Reading a nanobody's interface with a GntR family regulator

The starting design is a nanobody (VHH) of 112 residues, set against a GntR family transcriptional regulator from Enterobacteriaceae, possibly just one domain of that protein.

Target sequence: MEQILTKRRYFDIGLQIEELLYSGVFKAGERLPAERELSERFQTSRTTIREAIIMLELKGVVEVKQGAGTYFIDSLEKNQSKSALALLRHWPL

Starting nanobody: EVQLVESGGGLVQAGGSLRLSCVASGIDLFRHANAWYRQPPGNERDWVATILGNMRFYADSVKGRFTVSRDNAKNTLYLQMNSLEPEDTATYYCWDIKNKIWGQGTLVTVSS

The predicted pose of the binder on its target:
């Protein structure tokens, strides 16, 4: 019962991070702020941030490189990369 | 159903200020990232600023001069532009990432 009534914080935070990434703030391939900084900015635990990042990695939005940090994936390289920065025409209908 | 309408553009002398507004209807701006973009005449659309919750992000070219904000009760996104320069001349658009919706734009012309 608890799971049906409880909304996962990491899921909401993950969606918000994804929106931020695609808003134009970061270029494809750019490194995200560290977990500690993200937890402070989102006013949540580092564990919640870590879970959100795992979700985004599973979705192919970011890549975690051990010892180097988390990177915004240019999964839209030739198809739809830079869509927010380039033009409306590159944005999916 | 879903609309974003920008306003507040106009002609201003260099060094001047303008405040742009983007009123949303059919969607709730609360809890989502919203952005300002601009398109200088004959050029591509450039990212200007993003707001998400209490976080605000700016392109290097506007840092210290522009401030993005949001009034959730009025469902309105704002861009305060100070110390305007001729290169700020552009059509300014608000953009809602979640719904992938652009406004129609408001023209800002900065004369020297």
């Amino acid at each position: 019962m608890e799971q049906i009534l409880t909304k996962r914080r990491y899921f909401d935070i993950g969606l918000q991070i994804e929106e931020l990434l695609y808003s134009g703030v970061f270029k494809a391939g750019e490194r995200l702020p560290a977990e500690r900084e993200l937890s402070e900015r989102f006013q949540t635990s580092r564990t919640t941030i870590r879970e959100a990042i795992i979700m985004l990695e599973l979705k192919g939005v970011v890549e975690v490189k051990q010892g180097a940090g988390t990177y915004f994936i240019d999964s839209l390289e030739k198809n739809q990369s830079k869509s927010a920065l380039a033009l409306l025409r590159h944005w999916p209908l | 159903e879903v609309q974003l309408v920008e306003s507040g553009g106009g002609l201003v002398q260099a060094g001047g200020s303008l405040r742009l507004s983007c009123v949303a209807s059919g969607i709730d701006l609360f809890r989502h990232a919203n952005a300002w973009y601009r398109q200088p005449p004959g050029n591509e659309r450039d990212w200007v600023a993003t707001i998400l919750g209490n976080m605000r992000f700016y392109a290097d070219s506007v840092k210290g001069r522009f401030t993005v904000s949001r009034d959730n009760a009025k469902n309105t996104l704002y861009l305060q532009m100070n110390s305007l320069e001729p290169e700020d001349t552009a059509t300014y658009y608000c953009w809602d990432i979640k719904n992938k919706i652009w406004g129609q734009g408001t023209l800002v012309t900065v004369s020297s």

Numbering runs sequentially along each chain and follows no antibody scheme. All structures and outcomes here are computed predictions, plausible but untested by measurement.

The nanobody sits on the target helix bearing Q16, E19, L20 and S23, and on the loop after it. In CDR1, H32 and the backbone of A33 hydrogen-bond to target E19. Framework Y37 bonds to the backbone of target S23, while W47 covers target G24 and V25. In CDR2, T50 bonds to target S23 and lies against V25, L52 meets target Q16 and F42, M55 meets target R41 and F42, and F57 rests on target L20 and V25. CDR3 places I97 against target E19 and S23.

Every swap is in the nanobody. Each variant is built on and compared with the template, the best design so far, and its swaps are kept only if it becomes the new template.

1. What happens with A35->S, T50->I, N54->D and F57->W? Predicted binding is greatly reduced, and the model cannot place the nanobody reliably. Isoleucine lacks the hydroxyl that T50 offers target S23, and tryptophan may be too bulky over target L20 and V25. A35 only grazed the target and N54 had no lasting contact, so they are less obvious suspects.

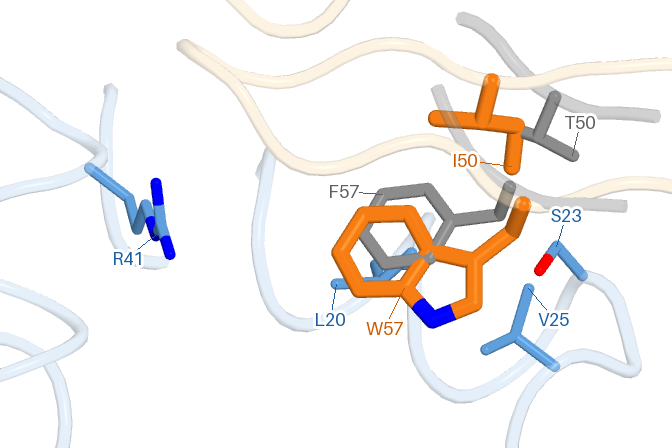
T50->I and F57->W near target L20, S23, V25 and R41, with old side chains gray, new ones orange and target residues blue. Each close-up shows one of several predicted models, with close polar atoms joined by dashes; the text counts only contacts that most of the models share.

2. How does the design fare with H32->N, T50->V, I97->T and K100->F? It is far less likely to bind, by the model, with no dependable pose. Valine has threonine's shape but cannot make its hydrogen bond to target S23. The swaps also disturb H32 and I97, both partners of target E19, so the blame cannot be narrowed to one.

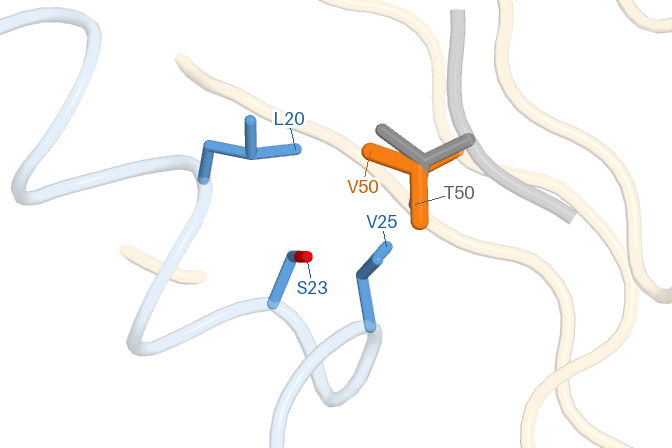
T50->V beside target L20, S23 and V25.

3. What comes of I97->V with K100->M? The modelled interface improves, and this variant becomes the template. The pose shifts, and the smaller V97 meets target Y22 as well as E19 and S23. M100 brushes target R89, where lysine had no regular partner. Trimming position 97 may let CDR3 settle more comfortably, though either swap could be responsible.

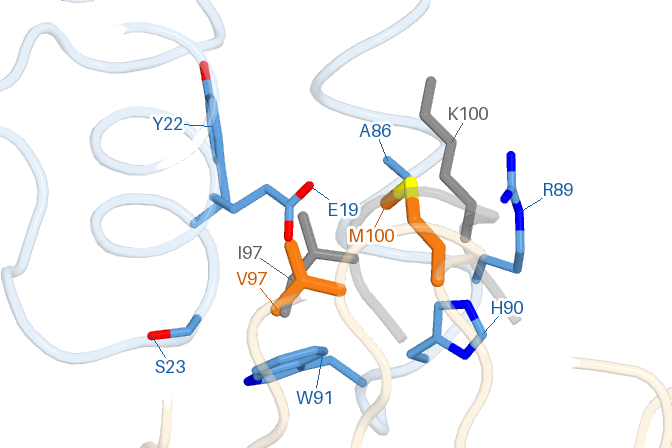
I97->V and K100->M with target E19, Y22, S23, R89 and nearby residues.

4. What do A33->Y and N54->S do? They bring a large predicted loss and leave the placement uncertain. A33 lies against target E19 and bonds to it through the backbone, an approach so close that a tyrosine ring probably cannot fit. N54 had no lasting contact to lose.

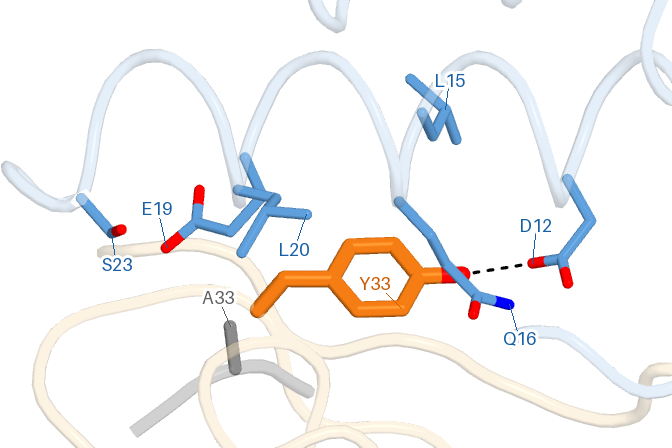
A33->Y among target L15, Q16, E19, L20 and S23.

5. How about T50->I, M55->Y, F57->Y and I101->L together? The variant underperforms badly in silico, without a convincing pose. Position 50 again gives up its hydroxyl. M55, a flexible chain lying along target R41 and F42, becomes a rigid ring, and F57 gains a polar group near target L20, V25 and R41. Any of these could hurt, while I101 lay outside the interface.

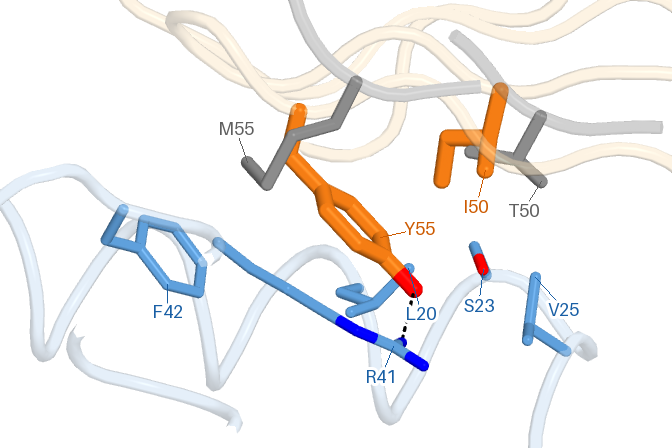
M55->Y and T50->I near target L20, S23, V25, R41 and F42.

6. Where do A33->K and W95->S lead? Predicted binding falls steeply, and no trustworthy complex emerges. Lysine might seem a natural partner for target E19, but its length may obstruct the backbone bond that A33 makes there. Serine also removes the large ring of W95, which lightly touched target Y22 and S23.

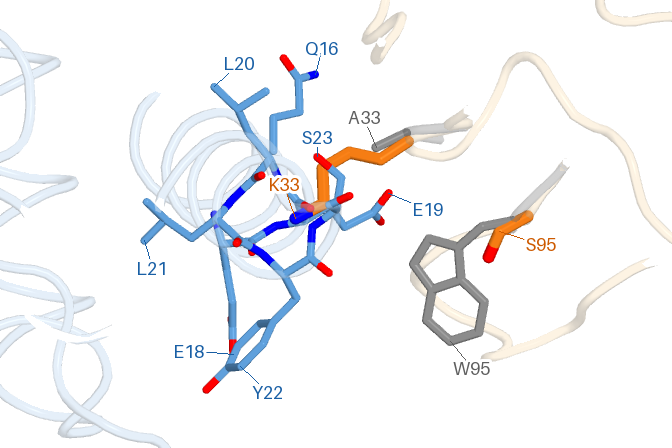
A33->K and W95->S, laid onto the earlier design's pose, near target Q16, E19, Y22 and S23.

7. What follows from L52->V and F57->N? The modelled interface deteriorates sharply, and the nanobody's position becomes unclear. L52 lay against target Q16 and L20, and F57 against target L20, V25 and R41. Shortening one and making the other small and polar probably uncovers the hydrophobic surface around L20.

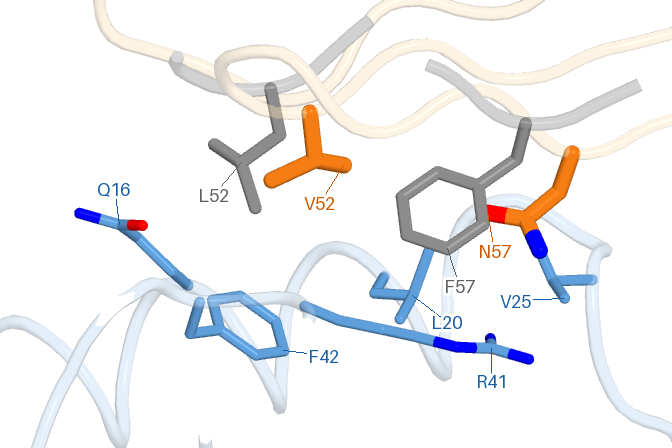
F57->N and L52->V facing target Q16, L20, V25, R41 and F42.

8. What is the effect of F57->Q with V97->I? It is a large predicted loss, with no reliable arrangement of the chains. Isoleucine at 97, beside target E19 and S23, was compatible with a defined pose in the starting design. Suspicion therefore leans toward glutamine, a poor substitute for a phenyl ring on target L20 and V25.

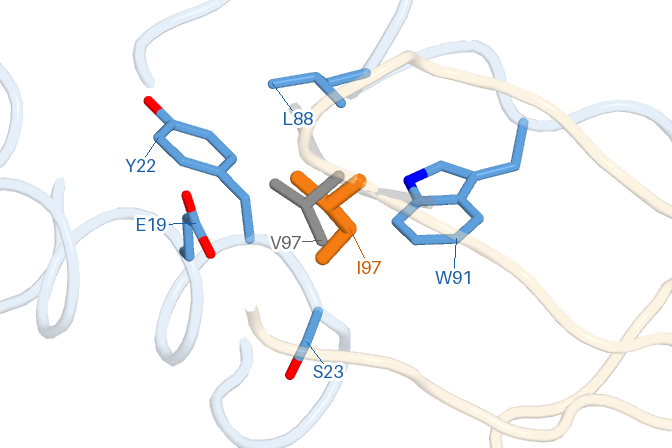
V97->I near target E19, Y22, S23, L88 and W91.

9. How do T50->S and F57->V play out? The variant is much less likely to bind, by the model, which settles on no pose. Serine retains a hydroxyl that could bond to target S23. Valine is hydrophobic but much shorter than phenylalanine, suggesting that position 57 needs reach to cover target L20 and V25.

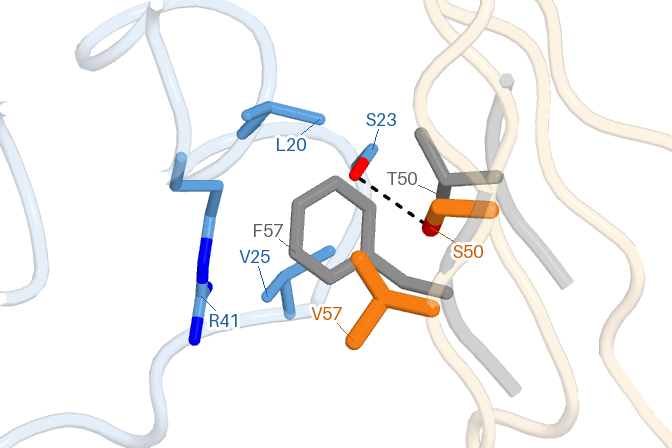
T50->S and F57->V beside target L20, S23, V25 and R41.

10. What results from A33->L, A35->L, F57->H and I101->M? Predicted binding is heavily reduced, and the docking becomes doubtful. Leucines replace small residues facing target E19 and S23, where they may crowd the helix. Histidine keeps a ring at 57, but a smaller, more polar one. The separate effects cannot be untangled.

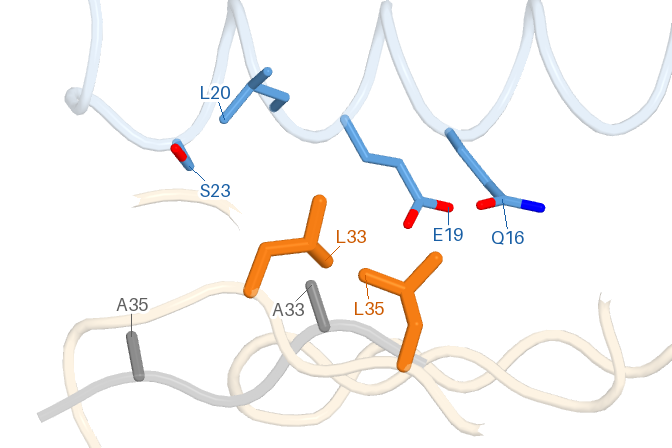
A33->L and A35->L near target Q16, E19, L20 and S23.

11. And A35->L, T50->I, L52->P and W95->A? This combination falls far below the template in silico and yields no credible pose. The swaps at 35, 50 and 95 all reshape the surface around target S23, adding bulk, removing a hydroxyl and removing a ring. Proline may also distort CDR2 where L52 met target Q16 and L20.

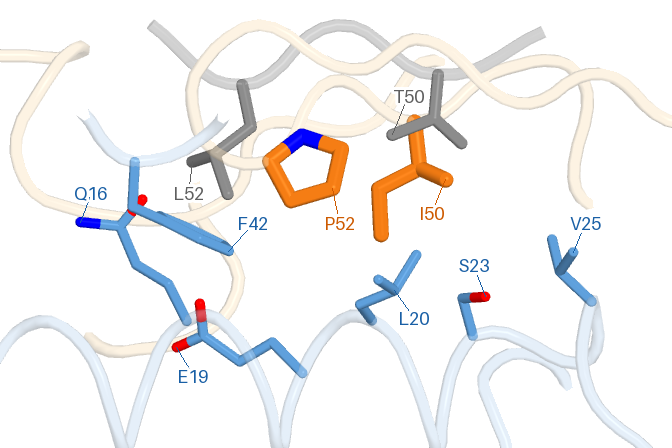
T50->I and L52->P with target Q16, L20, S23, V25 and F42.

12. What changes with L52->T and M55->D? Predicted binding is reduced. The pose shifts, T52 only skims target L20, and D55 gives up methionine's contacts with target R41 and F42 without forming a salt bridge to the arginine. Binder Y37 gains a hydrogen bond to the backbone of target G24, apparently too little to offset the lost hydrophobic cover.

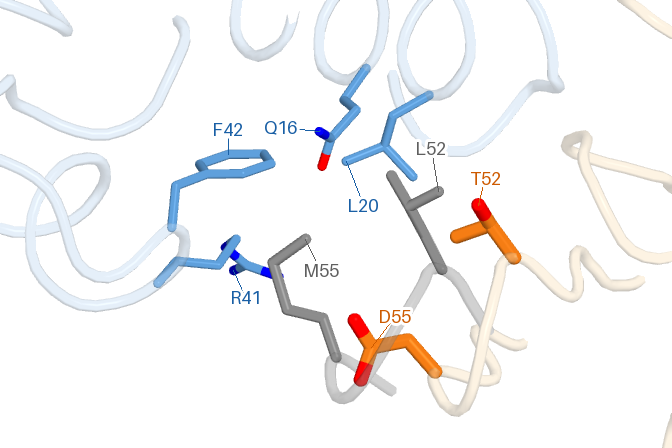
L52->T and M55->D near target Q16, L20, R41 and F42.

13. What do G53->N and V97->G bring? They give a predicted gain, and both enter the template. N53 hydrogen-bonds to target Q16, which glycine did not engage, while G97 retains only a faint contact with target E19. Elsewhere in the binder, the R31 backbone bonds to target Q16, Y37 bonds to the backbone of target G24, and W95 settles against target Y22. Removing valine may make room for this fit, but the new bond from N53 could matter as much.

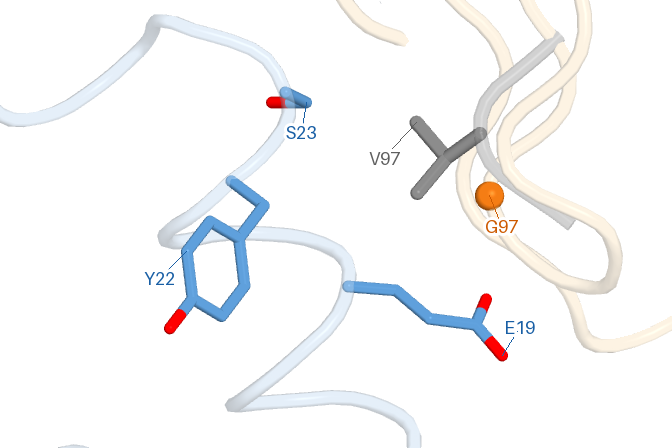
V97->G beside target E19, Y22 and S23.

14. How does T50->S fare alongside N99->T? Predicted binding is essentially unchanged, so the template stays. S50 keeps the hydrogen bond to target S23 but loses threonine's packing against S23 and V25, and position 99 remains out of contact. Binder M100 picks up target L76, while Y37 loses its bond to target G24. The hydroxyl seems to be what counts at 50, which points to F57->V as the problem in variant 9, albeit on an earlier template.

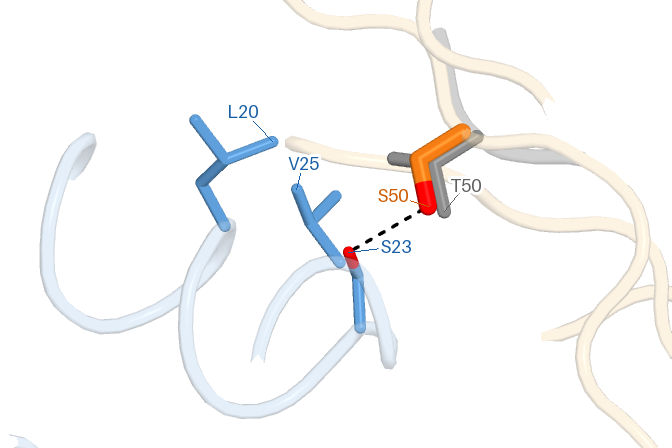
T50->S with target L20, S23 and V25.

15. What about N54->L and W95->E? The modelled interface deteriorates greatly. L54 loses a slight contact with target R41, and E95 loses tryptophan's hold on target Y22 and S23. Binder Y37 gives up its packing against target S23 and its bond to G24, and M100 leaves target Y22, although W47 gains a bond to the backbone of target S23. The broad ring at 95 probably supports this whole side of the interface.

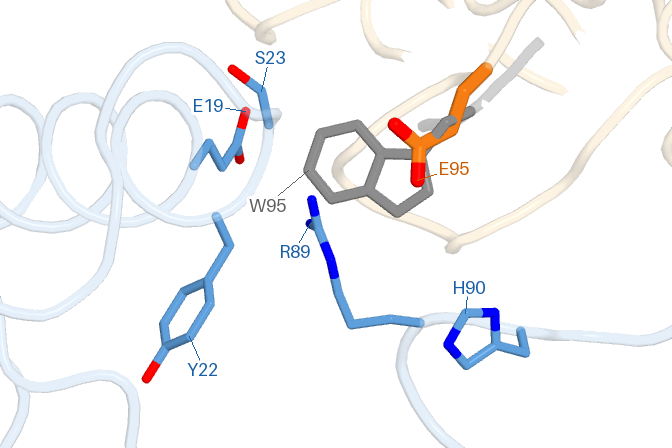
W95->E near target E19, Y22, S23, R89 and H90.

16. What happens when L52->P is paired with K98->H? The variant is far less likely to bind, by the model, and its pose is unresolved. K98 only grazed target E19, whereas L52 spanned target Q16, L20 and F42. Proline, with its short reach and constrained backbone, is the likelier cause.

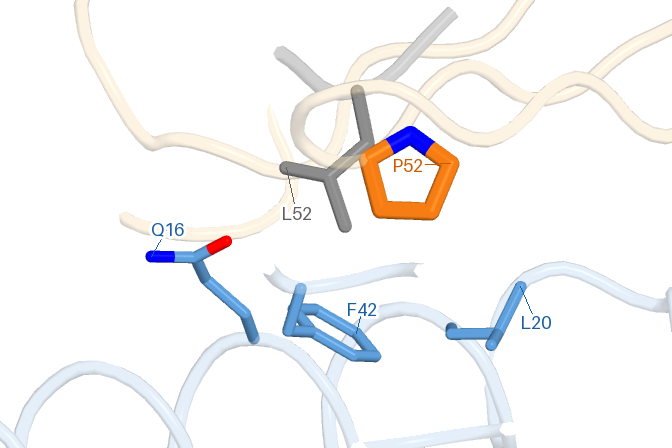
L52->P facing target Q16, L20 and F42.

17. Where do R31->L, N54->S, K98->R and M100->E take the design? It outperforms the template in silico and replaces it. R98 forms a salt bridge with target E19 and lies against both E19 and L15, a plausible source of the gain, though no swap is isolated. L31 preserves the backbone bond to target Q16, while S54 and E100 let go of target R41 and Y22, respectively. Binder H32 leaves target E19, and W47 gains a bond to the backbone of target S23. With serine accepted at 54 here, A33->Y looks the likelier trouble in variant 4.

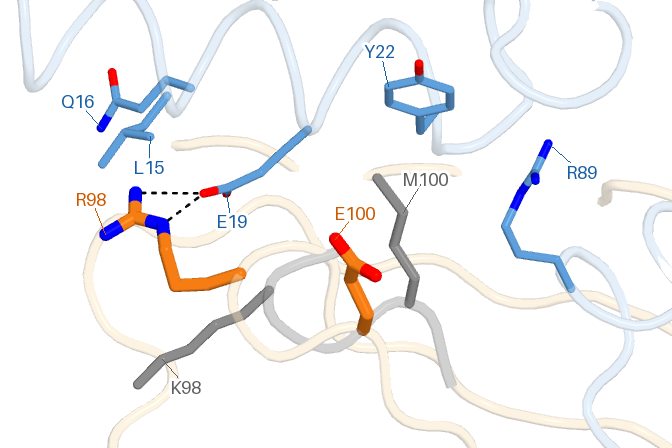
K98->R and M100->E near target L15, Q16, E19, Y22 and R89.

18. How do L52->I and W95->M compare with the template? They produce a large predicted loss. I52 still meets target Q16 but no longer L20 or F42, and M95 merely brushes target S23, leaving Y22 behind. Both replacements are hydrophobic, so shape and size appear to matter as well.

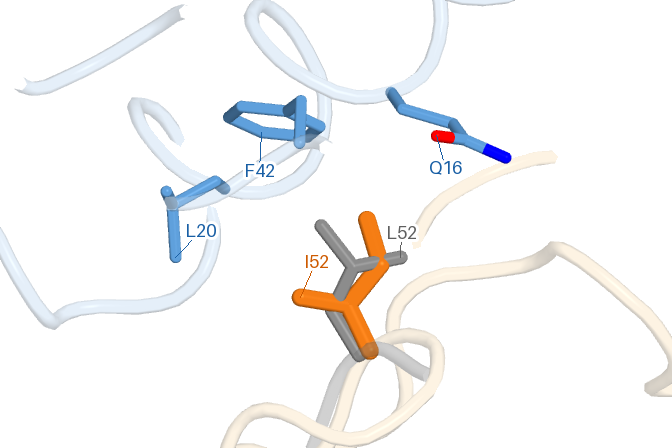
L52->I beside target Q16, L20 and F42.

19. What comes of L52->T, M55->S, F57->L and G97->L? Predicted binding drops sharply, with no well-defined complex. The CDR2 swaps shrink the side chains that covered target L20, V25, R41 and F42, probably weakening that patch. Leucine also restores bulk at 97 beside target E19, where moves toward smaller residues had accompanied predicted gains.

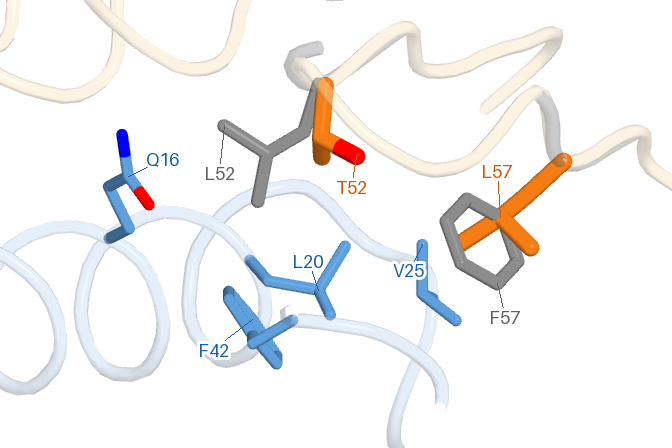
L52->T and F57->L, laid onto the earlier design's pose, near target Q16, L20, V25 and F42.

The best design overall is variant 17. It has a confidently modelled interface and is predicted to be far more likely to bind than the start, from which it differs by R31->L, G53->N, N54->S, I97->G, K98->R and K100->E.

Final nanobody: EVQLVESGGGLVQAGGSLRLSCVASGIDLFLHANAWYRQPPGNERDWVATILNSMRFYADSVKGRFTVSRDNAKNTLYLQMNSLEPEDTATYYCWDGRNEIWGQGTLVTVSS

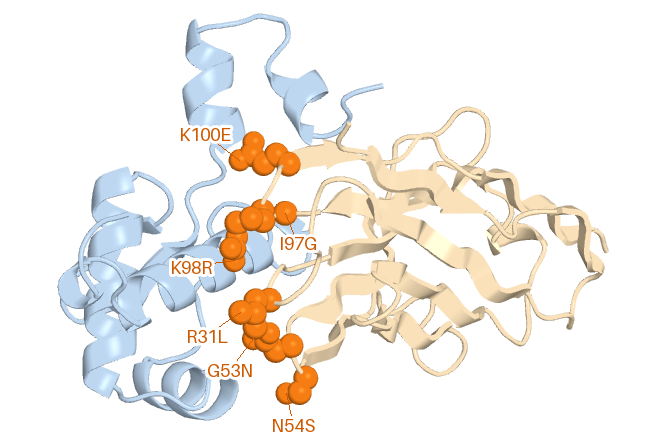
The whole final complex, with the target pale blue, the binder pale orange and side chains that differ from the start as orange spheres.

So what does this target want? The predictions favor hydrophobic cover over its L20, V25, R41 and F42, supplied by binder L52, M55 and F57, with W47 over target G24 and V25. Around target S23 they favor a small hydroxyl residue at binder 50, either threonine or serine, with Y37 and W47 bonding to the target backbone. The broad ring of binder W95 suits target Y22.

For target E19, the favored partners are the backbone of a small residue at binder 33 and an arginine at 98, with little or no side chain at 97. Target Q16 takes hydrogen bonds from binder N53 and the backbone at 31.

The predictions argue against bulk at binder 33 or 35, losing the hydroxyl at 50, small polar residues at 55, and replacing L52, F57 or W95, even with similar side chains. Since every swap came with others, these preferences are inferred from recurring patterns and remain untested one at a time.